Interviewer: Which surface of the target, the mRNA interferase YafQ, does this minibinder cover?

Designer: A largely hydrophobic patch of helices and neighboring strand, with basic residues along one edge. The structures and binding effects discussed here are a model's predictions, plausible but unmeasured.

Interviewer: The target sequence is: MARSVSLTNQFKRDIKKQAVQLATPQWIEVMNCLINALPMPAKYHNHPLKGEWVGCMDCHIKPDLVLIYEFDGDDELILHRLGSHSELSIA

The 90-residue starting binder is: SDARLFLIFYGAMGPAMVAYMAAGDDAPKAKKKLIKKQQKIVREFLGLIKDDDDEESEEDMKLFKKILKKVKKAKKDFKKDVKKEKKANQ

Co-folded model of the target and the binder:
């Protein structure tokens, strides 16, 4: 039932800059929901992206900390980006 | 497993954060203290974990065990701090 996790190279770079986020309750809650296919609380504003990120989701872990991710089938979670709106160049 | 940073910290810190969420709103000081301790652990070990293409190594397992030991202590301290904070608020 749990999804496997894959990280893009850009996500690996992002997480090094944002490493302290790994120790936050918001991060753990979001990862738990995504890995285990649980309903995401509404406060994270999880929604599909458009344009260059079509097929991916935007999750506001914090008001200015965005996770871009996608599901590949039922089994795989792909983490694309983690950062502020300005760092990720998204509107 | 090409996500060593993610897997090591997520694997080690999950149980403590479950305890964090289960404590509810009754112990905000204890909650803040646990987060600070876990952030310190991330900073301490971040540079020791390499995110290469290579296979998992014995070194990674040793680092995971060290991180896990520190997080388990922080979780134990958190549970004590929650009890103290709840008692002080009565």
């Amino acid at each position: 039932m749990a999804r496997s996790v894959s990280l893009t190279n850009q996500f690996k770079r992002d997480i090094k800059k944002q490493a302290v986020q790994l120790a936050t309750p918001q991060w753990i809650e979001v990862m738990n929901c995504l890995i285990n296919a649980l309903p995401m609380p509404a406060k994270y504003h999880n929604h599909p992206l458009k344009g260059e990120w079509v097929g991916c989701m935007d999750c506001h872990i914090k008001p200015d900390l965005v996770l871009i991710y996608e599901f590949d089938g039922d089994d795989e979670l792909i983490l694309h980006r983690l950062g502020s709106h300005s760092e990720l160049s998204i509107a | 497993s090409d996500a060593r940073l993610f897997l090591i910290f997520y694997g080690a810190m999950g149980p403590a954060m479950v305890a964090y969420m289960a404590a509810g709103d009754d112990a905000p000081k204890a909650k803040k203290k646990l987060i600070k301790k876990q952030q310190k652990i991330v900073r301490e070990f971040l540079g020791l974990i390499k995110d290469d293409d290579d296979e998992e190594s014995e070194e990674d397992m040793k680092l995971f065990k060290k991180i896990l030991k520190k997080v388990k202590k922080a979780k134990k301290d958190f549970k004590k701090d929650v009890k103290k904070e709840k008692k002080a608020n009565q």

Each candidate modifies the template, the best design so far, and substitutions always name binder residues. What about F6→K with Q38→E?

Designer: F6, in helix 1, rests against target L7 and W27; Q38, in helix 2, grazes target A23. The predicted effect is negative. No reliable pose emerges, possibly because lysine brings charge into a hydrophobic patch.

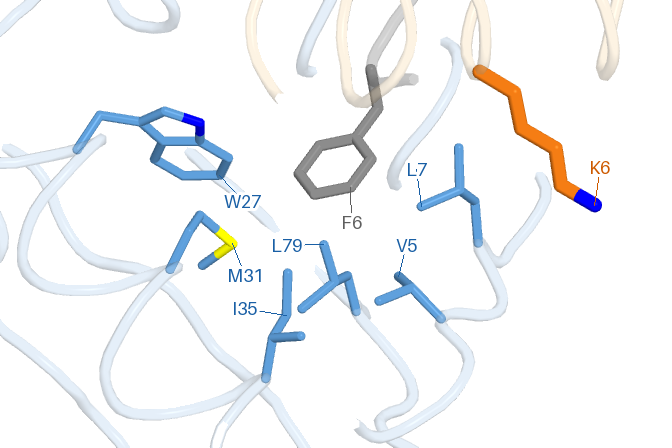
F6→K near target L7, W27 and M31, with the old side chain gray, the new one orange and target residues blue. Only one of the repeated predictions is pictured each time, with dashes for its possible hydrogen bonds; the text follows the consensus of the predictions, so the two can differ.

Interviewer: And D2→N, Y10→F and Q39→E?

Designer: On the target, D2 touches K12, Y10 meets I28, M31 and I35, and Q39 meets V20. Computed binding goes up sharply, making this the template. N2 keeps its contact, F10 lies against target L22, W27 and I28, and E39 adds target A19. Losing the hydroxyl may suit the ring's nonpolar surroundings, though no substitution is isolated.

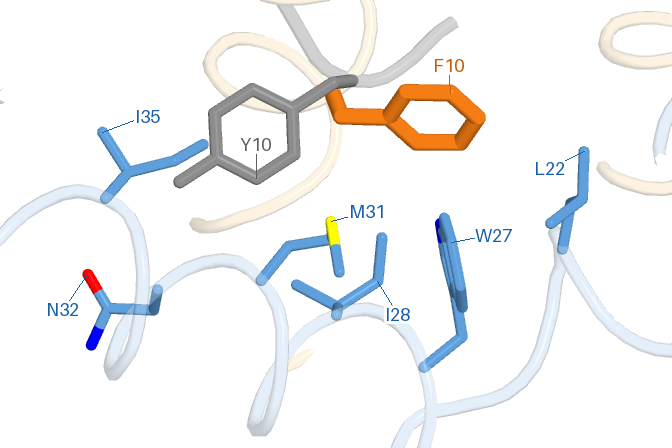
Y10→F among target L22, W27, I28 and M31.

Interviewer: What do L7→M and K50→Q do?

Designer: Binder L7 touches target V5 and I35, while loop residue K50 has a backbone hydrogen bond to target K12. The pair is predicted to weaken binding. Methionine keeps the same partners and Q50 bonds to target K16, but contacts with target K12 and A19 fade, perhaps explaining the loss.

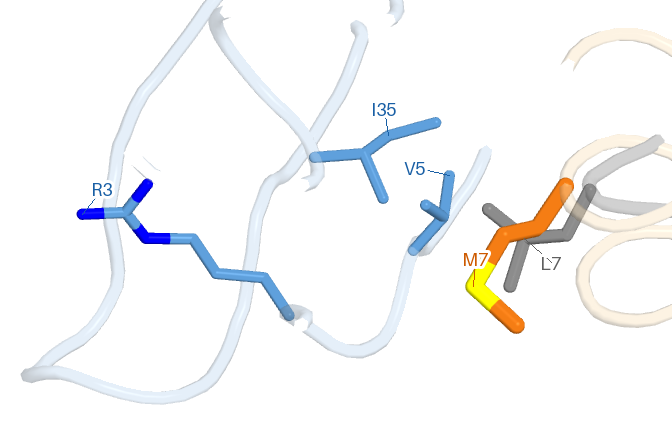
L7→M beside target R3, V5 and I35.

Interviewer: How about A3→L with F6→Y?

Designer: A3 skims target V5 and L7; F6 nestles among target L7, F11, I15, W27, M31 and L79. This is expected to be a much weaker binder. Its placement is uncertain; a buried hydroxyl or crowding by leucine could be responsible.

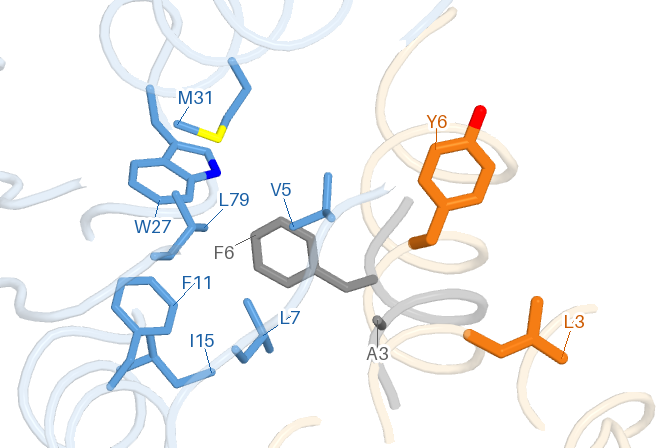
F6→Y and A3→L near target V5, L7, F11 and W27.

Interviewer: And F6→L with L7→H?

Designer: F6 fills that pocket, and binder L7 covers target V5 and I35. Computed binding goes down steeply, leaving no dependable pose. Leucine may underfill the pocket, and histidine may be too polar for its neighbors.

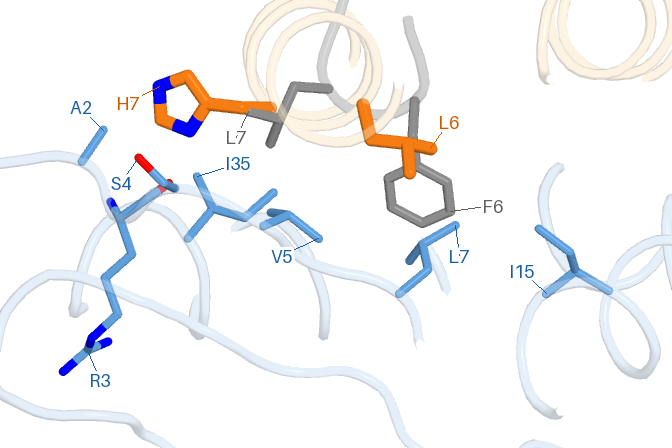
F6→L and L7→H near target V5, L7, I15 and I35.

Interviewer: What follows from E39→D and D52→K?

Designer: E39 touches target A19 and V20, and loop residue D52 hydrogen-bonds to target N9. The predicted effect is negative. The shorter D39 reaches only V20, and K52 finds no lasting partner; either loss might matter.

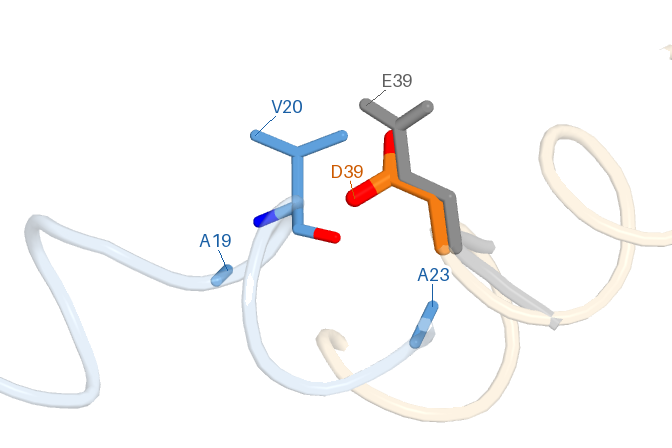
E39→D beside target A19, V20 and A23.

Interviewer: What about F6→M with I35→A?

Designer: F6 occupies its pocket, while binder I35, in helix 2, brushes target A23 and P25. This candidate is predicted to weaken binding greatly. The binder shifts, and M6 retains only target L7, suggesting that a flexible chain replaces the ring poorly.

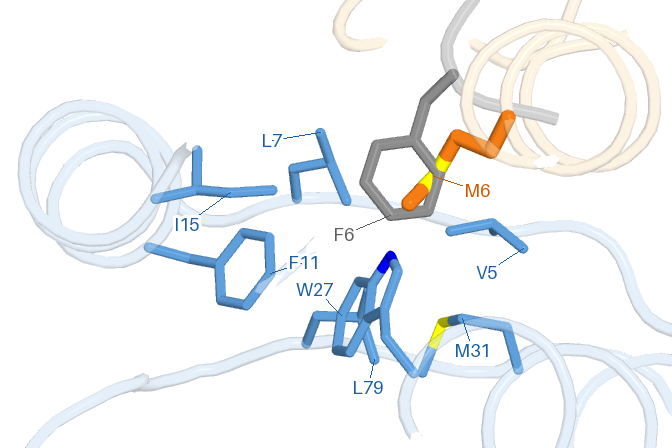
F6→M among target L7, F11, W27 and M31.

Interviewer: And F10→R with L46→I?

Designer: F10 meets target L22, W27 and I28; L46, in helix 2, meets target I15, K16, A19 and L22. The predicted effect is strongly negative. In a different pose, R10 merely grazes target N36, and I46 target L22. Charge at a hydrophobic position is a plausible cause, though isoleucine's branching may contribute.

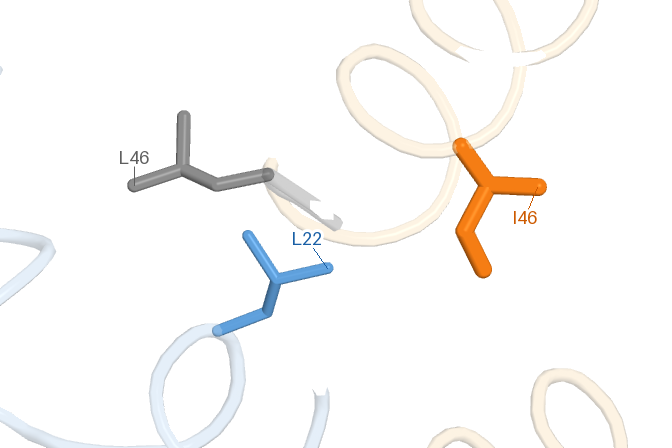
L46→I near target L22, with the old binder laid onto the new pose.

Interviewer: What does M13→Y do alone?

Designer: M13, in helix 1, leans on target I28. Computed binding goes down substantially. Tyrosine still touches I28, and binder E39 loses target A19, but these contacts hardly explain so large a drop.

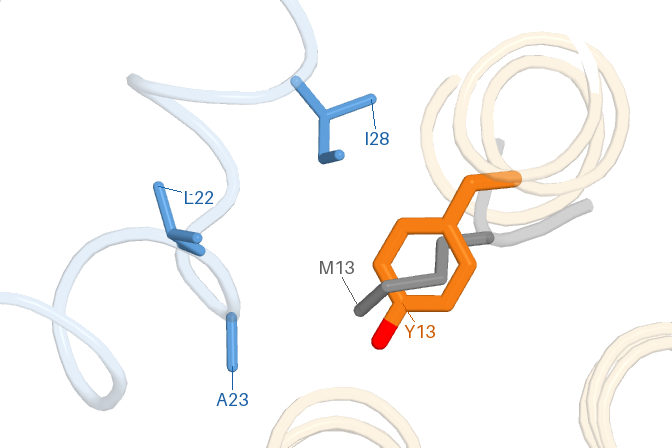
M13→Y beside target L22, A23 and I28.

Interviewer: How do A3→V and K50→I fare?

Designer: A3 lightly touches target V5 and L7, and K50 has its backbone bond to target K12. A much weaker binder is expected. V3 meets target V5 and I50 meets target I15 and K16, but binder F6 loses target F11 and W27. The new contacts may come at the cost of unseating that ring.

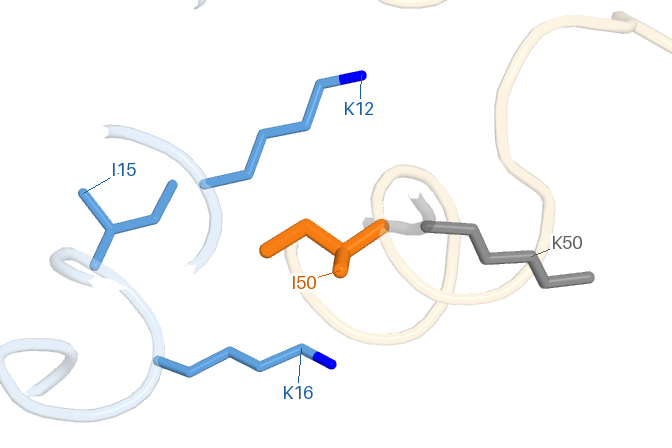
K50→I near target K12, I15 and K16.

Interviewer: And G14→A with D51→E?

Designer: G14, in helix 1, skims target I28, and loop residue D51 forms a salt bridge with target R13. The pair is predicted to strengthen binding and joins the template. A14 still only skims I28, while E51 keeps the bridge and also lies against target N9 and R13. Glutamate's reach, alanine's preference for helices, or both may help.

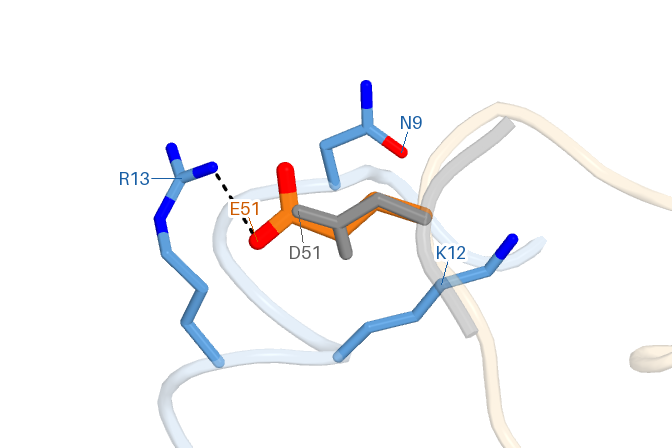
D51→E beside target N9, K12 and R13.

Interviewer: What about F10→W, A14→G and E51→D?

Designer: F10 contacts target L22, W27 and I28, A14 grazes I28, and E51 engages target N9 and R13. Computed binding goes down. W10 and G14 keep the same neighbors, but D51 lacks the salt bridge. Undoing the previous gain could account for this, so tryptophan's own effect is unclear.

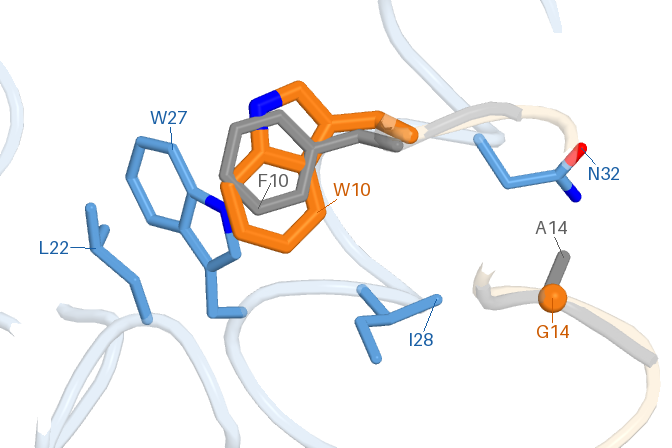
F10→W and A14→G near target L22, W27, I28 and N32.

Interviewer: And E39→Q by itself?

Designer: E39 sits against target V20. The predicted effect is positive, so the starting glutamine returns to the template. It keeps V20, while binder N2 and M13 regain target K12 and A23, respectively. A neutral amide may suit this nonpolar spot better, and the earlier triple substitution probably gained despite its glutamate.

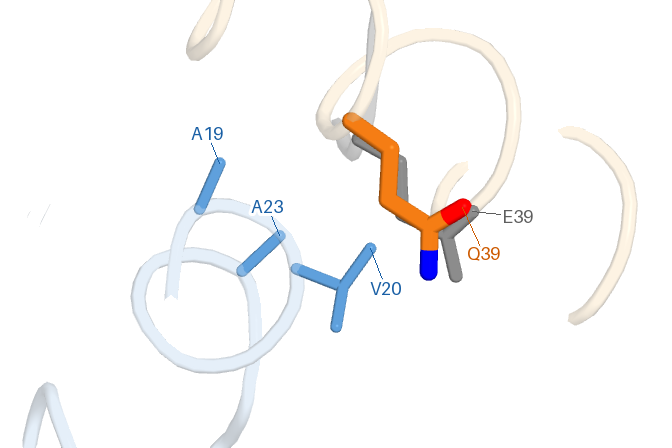
E39→Q beside target A19, V20 and A23.

Interviewer: What happens with R43→W, L46→S and D53→Q?

Designer: L46 covers target I15, K16 and A19. R43 only brushes target A19 and V20, and D53 target K12. This is expected to be a far weaker binder. S46 keeps just K16, W43 grazes A19, and Q53 has no stable contact. Losing leucine's hydrophobic bulk seems the likeliest cause.

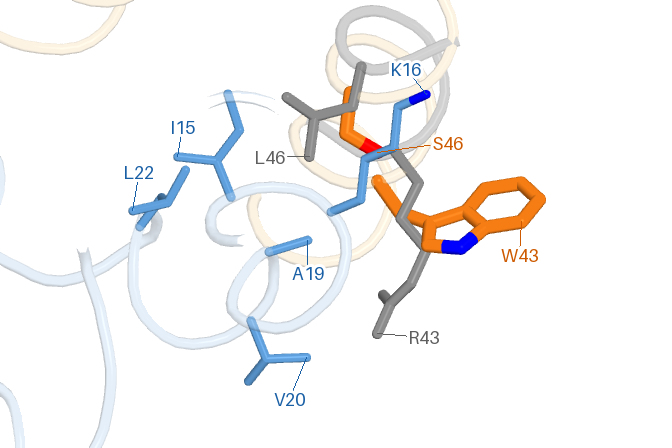
L46→S and R43→W near target I15, K16, A19 and V20.

Interviewer: How about Q38→L with D60→E?

Designer: Q38 skims target A23, and D60, in helix 3, has no steady partner on the target. Computed binding goes up, and both enter the template. Neither adds a contact, and binder D52 loses its hydrogen bonds to target N9, so the interface leaves this gain unexplained.

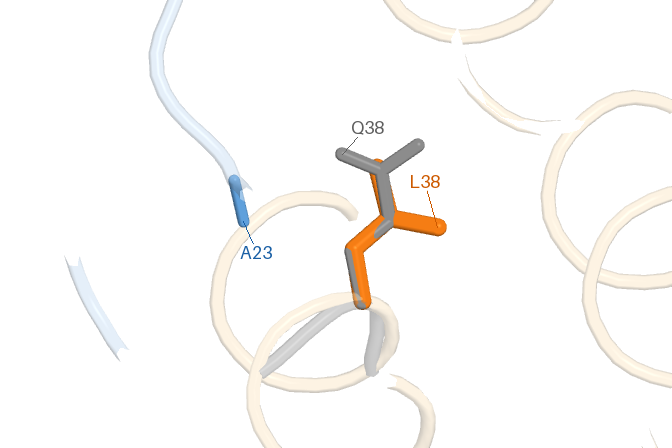
Q38→L beside target A23.

Interviewer: And L7→A, Q39→F and R43→L?

Designer: Binder L7 covers target V5 and I35, Q39 touches target V20, and R43 brushes target A19 and V20. Together they are predicted to weaken binding markedly. F39 adds A19 and L43 grazes it, but A7 scarcely reaches its partners, and binder F10 loses target M31, N32 and I35. Shrinking position 7 may loosen helix 1's fit.

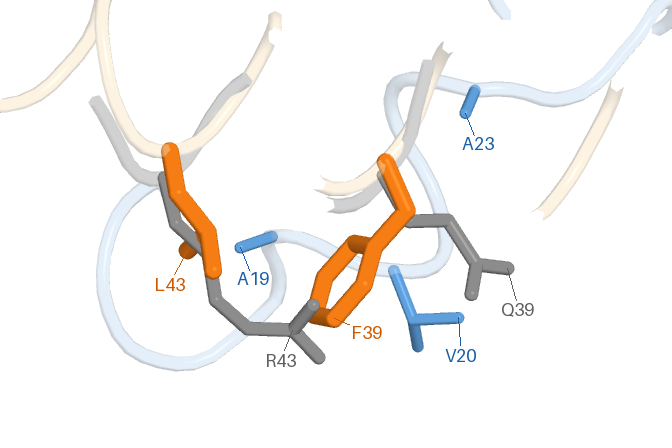
Q39→F and R43→L near target A19, V20 and A23.

Interviewer: What do I35→F and L46→Q bring?

Designer: Binder I35 grazes target A23, while L46 spans target I15, K16 and A19. The predicted effect is strongly negative. F35 reaches target T24, but Q46 retains only A19. As with serine, a polar residue may be a poor replacement for this leucine.

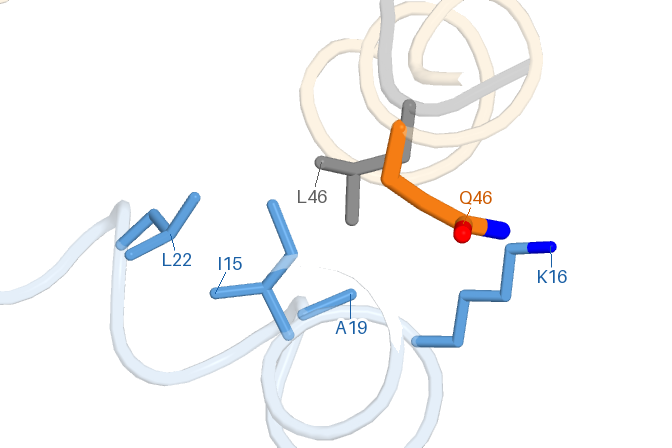
L46→Q among target I15, K16, A19 and L22.

Interviewer: And A14→S with M17→S?

Designer: A14 skims target I28, and M17, further along helix 1, lies across target A23, T24, P25 and I28. Computed binding goes down sharply. The binder sits differently, with S14 making only light contacts and S17 touching target A23 and hydrogen-bonding to target V20's backbone. That bond probably cannot replace methionine's broad nonpolar contact.

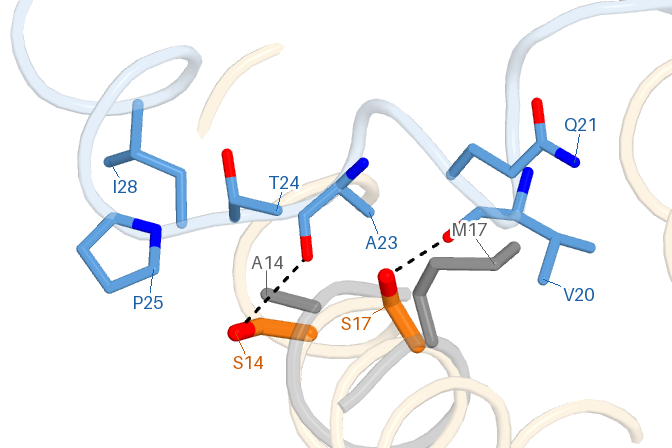
M17→S and A14→S near target V20, A23, P25 and I28, with the old binder laid onto the new pose.

Interviewer: What about E51→W?

Designer: E51 touches target N9 and forms the salt bridge with target R13. A weaker binder is expected. Tryptophan reaches target L7, K12, I15 and K16, but the bridge disappears and binder N2, F6 and L46 give up contacts. The added bulk apparently fails to compensate.

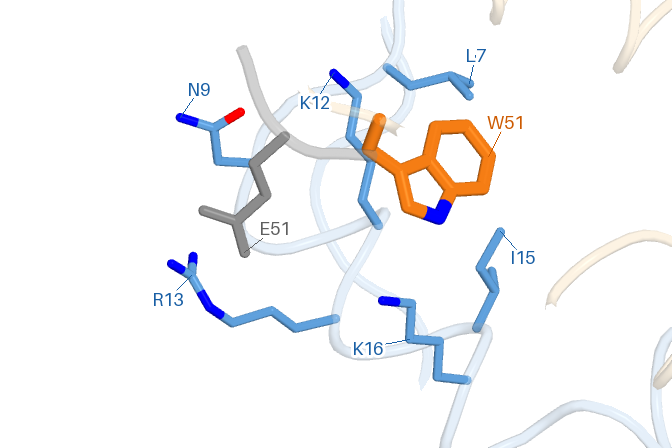
E51→W near target N9, K12, R13 and K16.

Interviewer: Which design comes out best overall?

Designer: The template carrying D2→N, Y10→F, G14→A, Q38→L, D51→E and D60→E. It is expected to be a much stronger binder than the start, and its interface is modelled with confidence.

Its sequence is: SNARLFLIFFGAMAPAMVAYMAAGDDAPKAKKKLIKKLQKIVREFLGLIKEDDDEESEEEMKLFKKILKKVKKAKKDFKKDVKKEKKANQ

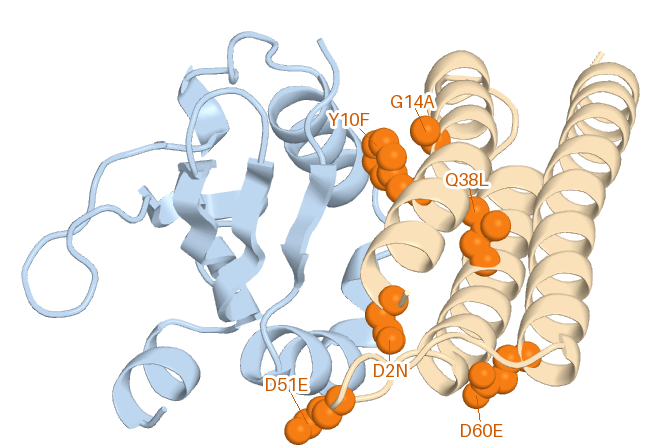
The final complex, with the target pale blue, the binder pale orange and side chains that differ from the start as orange spheres.

Interviewer: So what does this target want from a binder?

Designer: The predictions favor a hydrophobic face on helix 1: phenylalanine at 6 in the pocket around target F11, W27 and M31, leucine at 7 against target V5 and I35, phenylalanine at 10 beside target I28, and methionines at 13 and 17 near target A23. On helix 2, they favor neutral glutamine at 39 against target V20 and leucine at 46 over target I15, K16 and A19. In the loop, they favor glutamate at 51, paired with target R13.

They disfavor charged, polar or smaller replacements at the hydrophobic anchors, although most of that evidence comes from combined substitutions. Extra bulk is no sure remedy: tyrosine at 13 and tryptophan at 51 are each predicted to weaken binding on their own.